# Fitting a nanobody to the surface of ImmR

The surface this nanobody covers is a patch of helices and a short loop on ImmR, a helix-turn-helix transcriptional regulator from Bacillota. It mixes hydrophobic side chains with lysines, glutamates and backbone groups available for hydrogen bonding.

Target sequence: MNILGKRIKQLREENHLNQIELAKTLNISNTTLSQYETGQRVPSDDVKIKICKIFNVTLDYLLGVSETRNYETETIAAHHDGEEFTNEELEEIEAFKEFVKSRRNK

Starting nanobody (VHH, 113 residues): QVQLQESGGGLVQPGGSLRLSCAASGTIDSINAMGWYRQAPGKERELVASIINGEFTMYAESVEGRFTISRDNVKNTLYLQMNSLKPEDTAMYYCRDYRSNSWGQGTQVTVSS

In silico complex, binder last:
Amino acid sequence: MNILGKRIKQLREENHLNQIELAKTLNISNTTLSQYETGQRVPSDDVKIKICKIFNVTLDYLLGVSETRNYETETIAAHHDGEEFTNEELEEIEAFKEFVKSRRNK
Amino acid sequence: QVQLQESGGGLVQPGGSLRLSCAASGTIDSINAMGWYRQAPGKERELVASIINGEFTMYAESVEGRFTISRDNVKNTLYLQMNSLKPEDTAMYYCRDYRSNSWGQGTQVTVSS
């Protein structure tokens, strides 16, 4: 299972774009996009960045590091401080934070 | 929901120009993806041009170089500038908002001598 490909497909379908339309927007073949979505091929960093710009999502979201799509959504989540998390959920949150921090040093 | 209203269609001679407008109301979102489609009698609706995030444009091969898609984010209006019109451009032209999958009612463009 490839989270990157699943999220590309999810974003495309949410915006009601077929593969031909998105492939043309990315300036790639329909076959290449299909391979990205199924995980048979990994897009270059330039293509990943272009996808983020097209769908207004962070690279962390696209790569599966975060469930938060962009900074505006992250702000809304912070306003829900009254929600309780289990100890297991807090551990998952900390693991994701460590992964995100490791990416900052690049 | 987004509501879309096209305008600017009409009858024009070959070689002429028209500018279609699509006023969008109702929704503001973080993704800004819209497009123009057309449907000629007896044919399936086809993508003419799309613009995503004001930066990523795409054109059908049959209209490239003649049509220009643009969007005014302040007015929430999508435009299609159509130059060098040909009889085969005759169709009902529809505006689409991709995120909401909303369509307008269409505006007729007729190109005839």

Numbering runs sequentially along each chain and follows no antibody scheme. At the start, the binder's CDR1 loop rests against target N15 and F55, CDR2 covers target K24, K53 and I54, and CDR3 lies along the target loop at H16 and L17. The framework reaches target E21.

Every structure and outcome here is computed, with nothing measured at the bench. Each variant is built from the best design so far, called the reference, and compared with it.

## 1. A33M

Q: Quick check on A33M: gain, loss, or wash?

A: A predicted gain. Alanine at this CDR1 position makes no steady contact, whereas methionine reaches target N15, I54 and F55. Its long, flexible side chain probably fills space over a largely hydrophobic patch. A33M joins the reference.

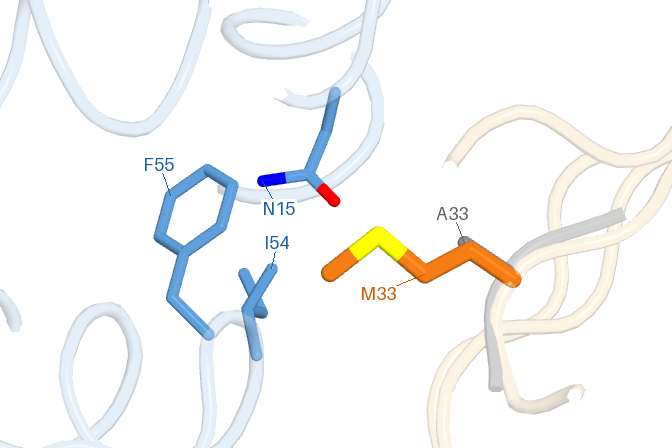
A33M beside target N15, I54 and F55, with the old side chain gray, the new one orange and target residues blue. The close-ups each come from a single predicted structure, whose polar contacts are dashed; a bond that most other predictions lack is treated as absent in the text.

## 2. M33I+Y98N+N101D

Q: Does M33I+Y98N+N101D compromise binding relative to the reference?

A: Yes, predicted binding is weaker. Binder I33 keeps target N15 but trades I54 and F55 for L17. In CDR3, N98 adds a hydrogen bond to the backbone of target H16 and gives up tyrosine's packing on L17, while binder D101 still touches H16. Lost hydrophobic contact is a plausible cause, though no single mutation can be blamed. The reference stays.

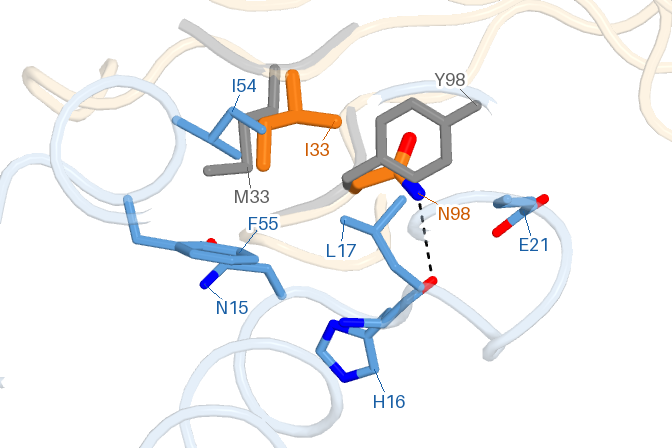
M33I+Y98N with target N15, H16, L17, I54 and F55.

## 3. Y98F

Q: Is the Y98F variant worth pursuing for binding?

A: Not for binding, which is predicted to stay about the same. Both CDR3 residues lie against target L17 and hydrogen-bond to target H16 through their own backbone. The tyrosine hydroxyl therefore looks dispensable, but the reference keeps Y98.

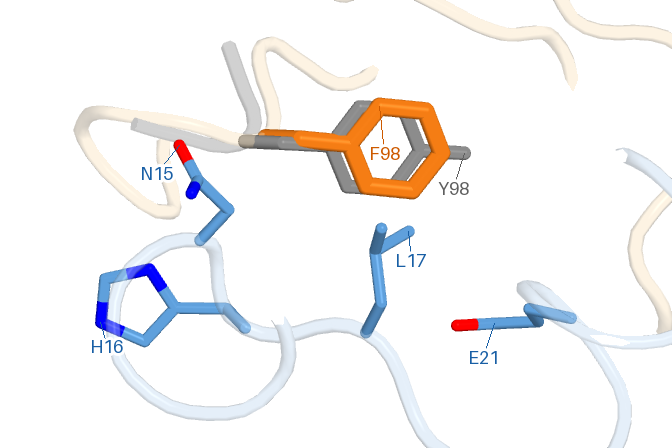
Y98F with target N15, H16, L17 and E21.

## 4. M33V

Q: Could M33V give the binder a tighter hold on the target?

A: No, the predicted hold is far looser. Methionine touches target N15, I54 and F55, but with valine the binder cannot be placed reliably. Short reach may be only part of the problem, since the starting design docks with alanine. Valine's branching next to the backbone may also fit poorly. M33 stays.

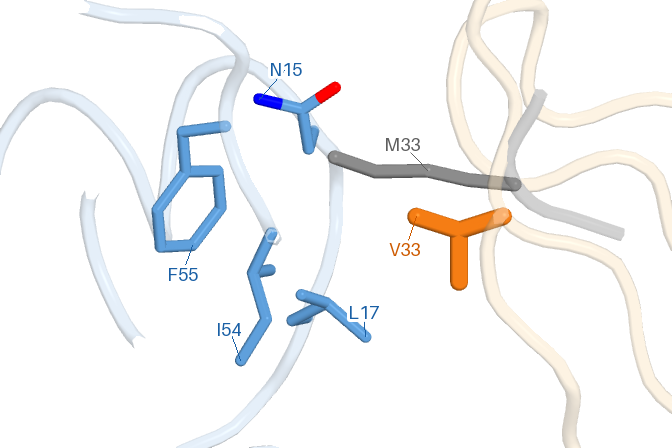
M33V with target N15, L17, I54 and F55.

## 5. Y98R+R99T+N101F

Q: Is Y98R+R99T+N101F affinity-enhancing, affinity-reducing, or affinity-neutral?

A: Strongly affinity-reducing, by prediction. In the reference, these CDR3 residues hydrogen-bond to target N15 and H16 and lean on H16 and L17. The variant has no dependable bound arrangement, so contacts cannot show which mutation matters most. None is kept.

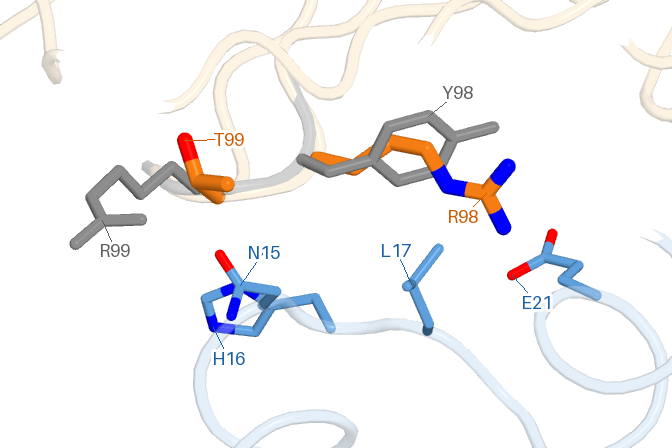
Y98R+R99T, overlaid on the reference pose, with target N15, H16, L17 and E21.

## 6. R96N

Q: Where does R96N land: gain, loss, or wash?

A: A large predicted loss. R96 in CDR3 hydrogen-bonds to the backbone of target H16, and with asparagine no convincing complex emerges. Asparagine can also donate hydrogen bonds, so the missing ingredient is probably arginine's length or positive charge. R96 stays.

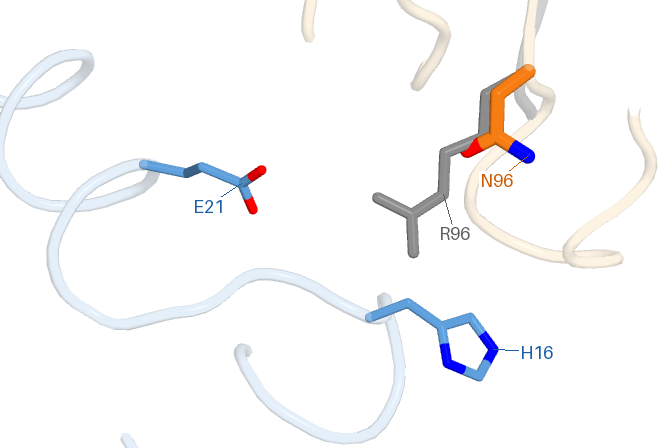
R96N with target H16 and E21.

## 7. N101L

Q: Does N101L compromise binding relative to the reference?

A: Yes, it severely compromises predicted binding. Binder N101 rests against target H16, while leucine leaves the binder's placement uncertain. The two side chains are similar in size, which suggests that polarity matters at this CDR3 position. The mutation is dropped.

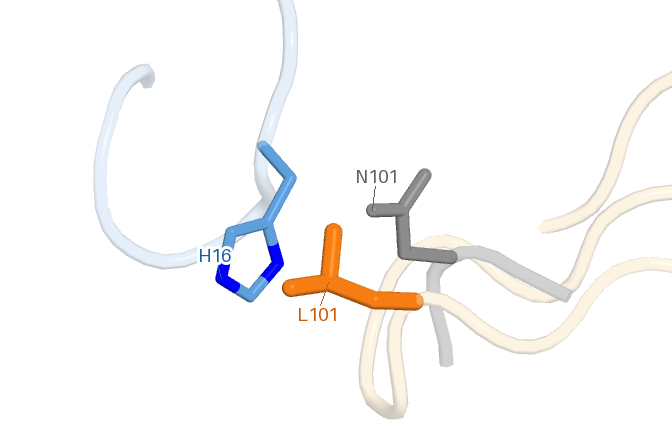
N101L with target H16.

## 8. M33H+Y59W+Y98Q

Q: Is M33H+Y59W+Y98Q worth pursuing for binding?

A: No, it is expected to bind far worse. Polar residues replace the methionine lying on target N15, I54 and F55 and the ring lying on target L17. In CDR2, Y59, which only grazes target K24, becomes bulkier. Lost packing may contribute, but there is no trustworthy pose to check, and the three effects cannot be separated. The reference is unchanged.

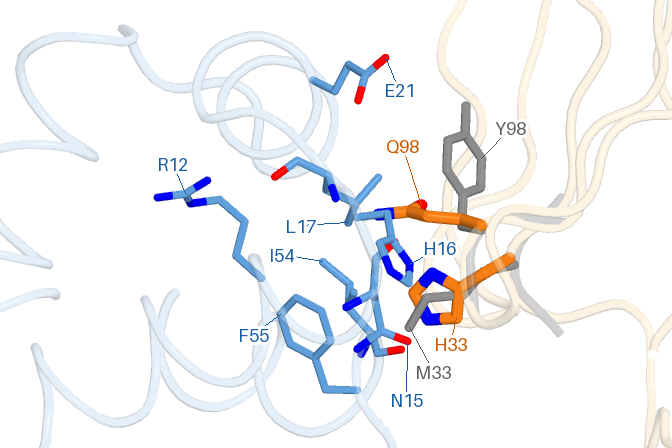
M33H+Y98Q, overlaid on the reference pose, with target N15, H16, L17, I54 and F55.

## 9. F56M

Q: Could F56M tighten the binder's hold?

A: No, the modelled hold is much looser. F56 in CDR2 spans target T25, K53 and I54, whereas methionine reaches only the last two. Nearby, binder N53 loses its hydrogen bond to the backbone of target I54. A flat, rigid ring may brace this loop better than a flexible chain does. F56 stays.

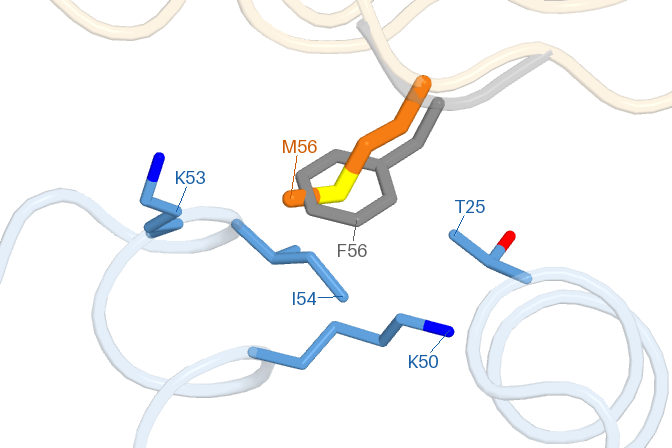
F56M with target T25, K50, K53 and I54.

## 10. F56Y

Q: How does F56Y classify: affinity-enhancing, affinity-reducing, or affinity-neutral?

A: Affinity-reducing, as computed. Tyrosine keeps the ring's contacts with target T25, K53 and I54 and adds K50, while binder I52 picks up target T25. These extra contacts do not explain the decline. One possibility is that the hydroxyl is costly to bury. The reference keeps phenylalanine.

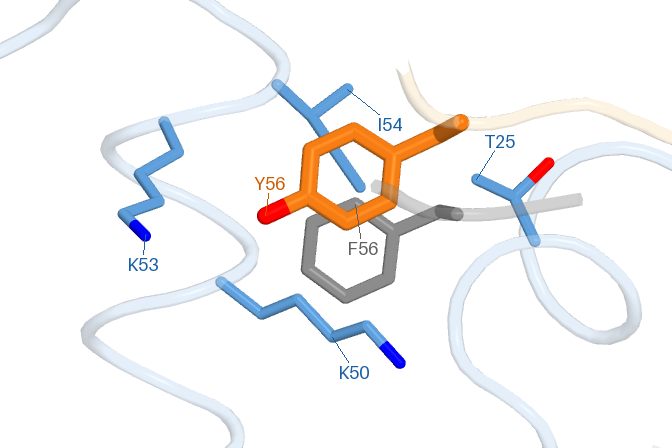
F56Y with target T25, K50, K53 and I54.

## 11. R96E

Q: Quick check on R96E: gain, loss, or wash?

A: A large loss in predicted binding. The arginine that bonds to the backbone of target H16 is gone, and the binder finds no reliable position. Like asparagine, glutamate is shorter and lacks the positive charge, and it may also be repelled by nearby target E21. R96 stays.

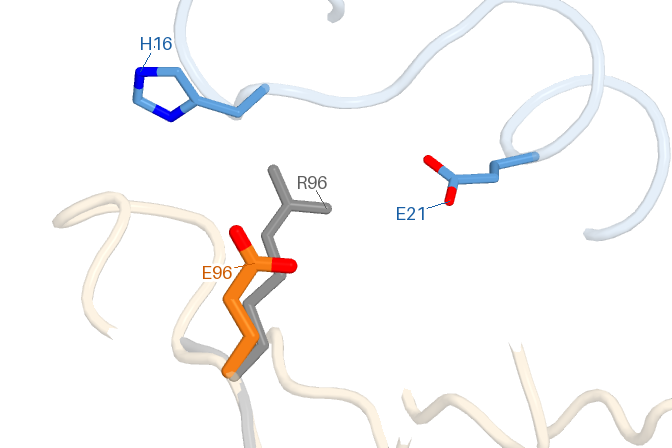
R96E, overlaid on the reference pose, with target H16 and E21.

## 12. I31F+M58T+N101D

Q: Does I31F+M58T+N101D compromise binding relative to the reference?

A: No, it is a predicted improvement. In CDR2, T58 touches target K24 and T25, where methionine touches only K24. Binder position 31 has no steady contact in either the reference or the variant, and position 101 stays against target H16. Elsewhere, binder E55 gains a salt bridge with target K53. The new contacts may account for the gain, but no one mutation can take the credit. All three enter the reference.

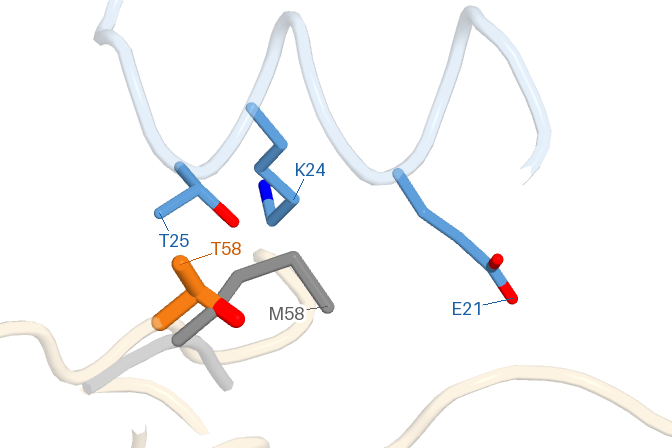
M58T with target E21, K24 and T25.

## 13. M33A

Q: Is the M33A variant worth pursuing for binding?

A: No, it is predicted to bind worse. Returning to alanine removes this position's packing on target N15 and F55. Binder F31 takes up contact with both, but apparently cannot fully replace methionine. M33 stays.

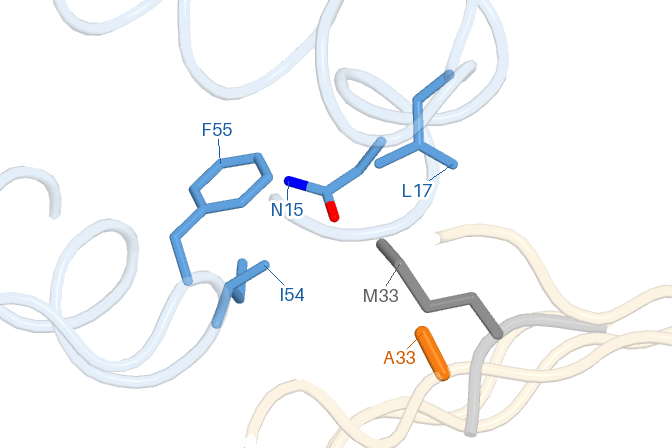
M33A with target N15, L17, I54 and F55.

## 14. D101Y

Q: Could D101Y give the binder a tighter hold on the target?

A: No, a looser hold is predicted. Tyrosine still touches target H16, and binder F31 gains contact with target I54 and N56. However, CDR2 loses both the hydrogen bond from N53 to the backbone of target I54 and the salt bridge from E55 to target K53. A bulky ring in CDR3 may shift how the whole binder sits. D101 stays.

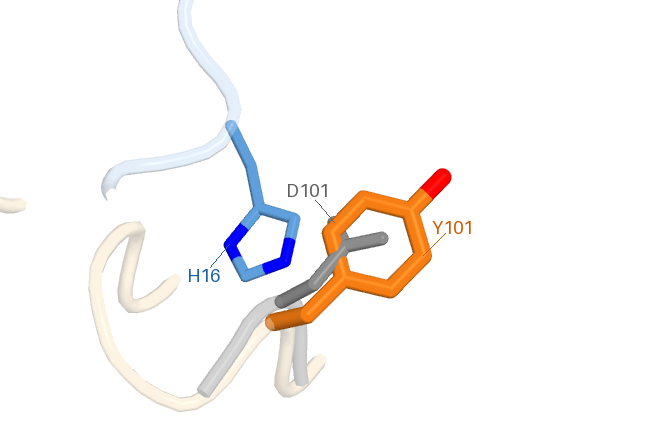
D101Y with target H16.

## 15. G54D

Q: Is G54D affinity-enhancing, affinity-reducing, or affinity-neutral?

A: Affinity-enhancing, by prediction. Neither residue at this CDR2 position touches the target steadily, so contacts offer no explanation. Aspartate might restrict the loop's flexibility or be attracted to the target's lysines from a distance. G54D joins the reference.

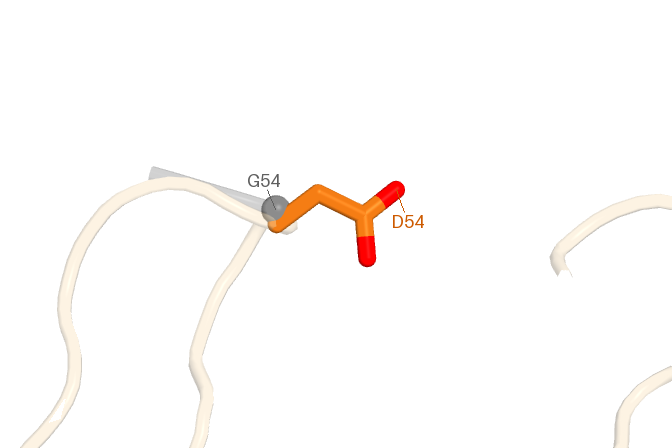
G54D in the binder, with no target residue near enough to draw.

## 16. T58Y

Q: What about T58Y: gain, loss, or wash?

A: A predicted loss. Tyrosine keeps threonine's contact with target K24 but loses T25, and neighbouring binder Y59 loses its backbone hydrogen bond to target K24. The large ring may keep this stretch of CDR2 from settling against the helix. T58 stays.

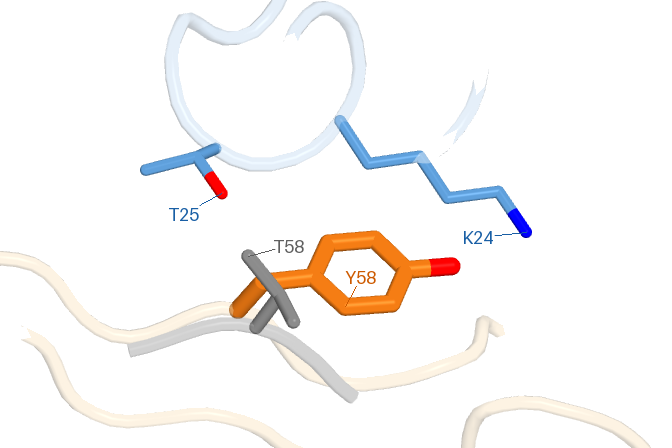
T58Y with target K24 and T25.

## The resulting design

The best design is variant 15, which carries I31F+A33M+G54D+M58T+N101D. It is predicted to bind far better than the starting nanobody, and its interface is modelled with confidence.

Final sequence: QVQLQESGGGLVQPGGSLRLSCAASGTIDSFNMMGWYRQAPGKERELVASIINDEFTTYAESVEGRFTISRDNVKNTLYLQMNSLKPEDTAMYYCRDYRSDSWGQGTQVTVSS

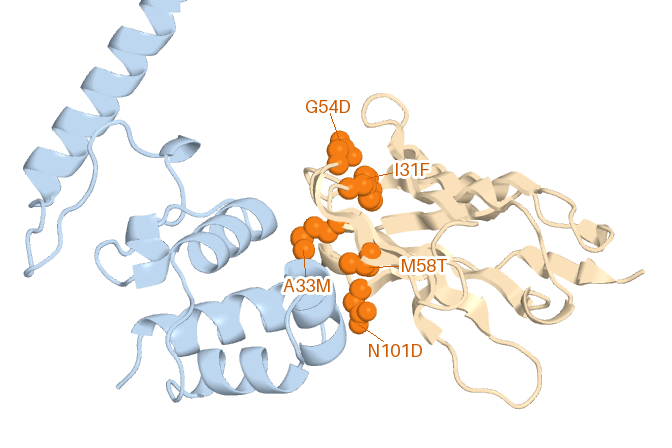
The final complex, with ImmR pale blue, the binder pale orange and side chains that differ from the start as orange spheres.

## What ImmR wants from a binder

The predictions favor two hydrophobic anchors on the binder: a long, unbranched methionine at 33 over target N15 and F55, and phenylalanine at 56 against target T25, K50, K53 and I54.

In CDR3, they favor a long, positive arginine at 96, which in the final model bonds to the backbone of target H16 and forms a salt bridge with target E21. Either tyrosine or phenylalanine at binder position 98 covers target L17, and a small polar residue, asparagine or aspartate, suits binder position 101.

In CDR2, the favored design has a compact threonine at 58 and an aspartate at 54 that helps without steady contact. Binder N53 and E55 supply backbone-directed hydrogen bonds and a salt bridge at target K53 and I54, although neither is tested by mutation.

The predictions argue against shortening binder residue 33, replacing R96, removing or hydroxylating the ring at 56, and placing tyrosine at 58 or a hydrophobic or aromatic residue at 101.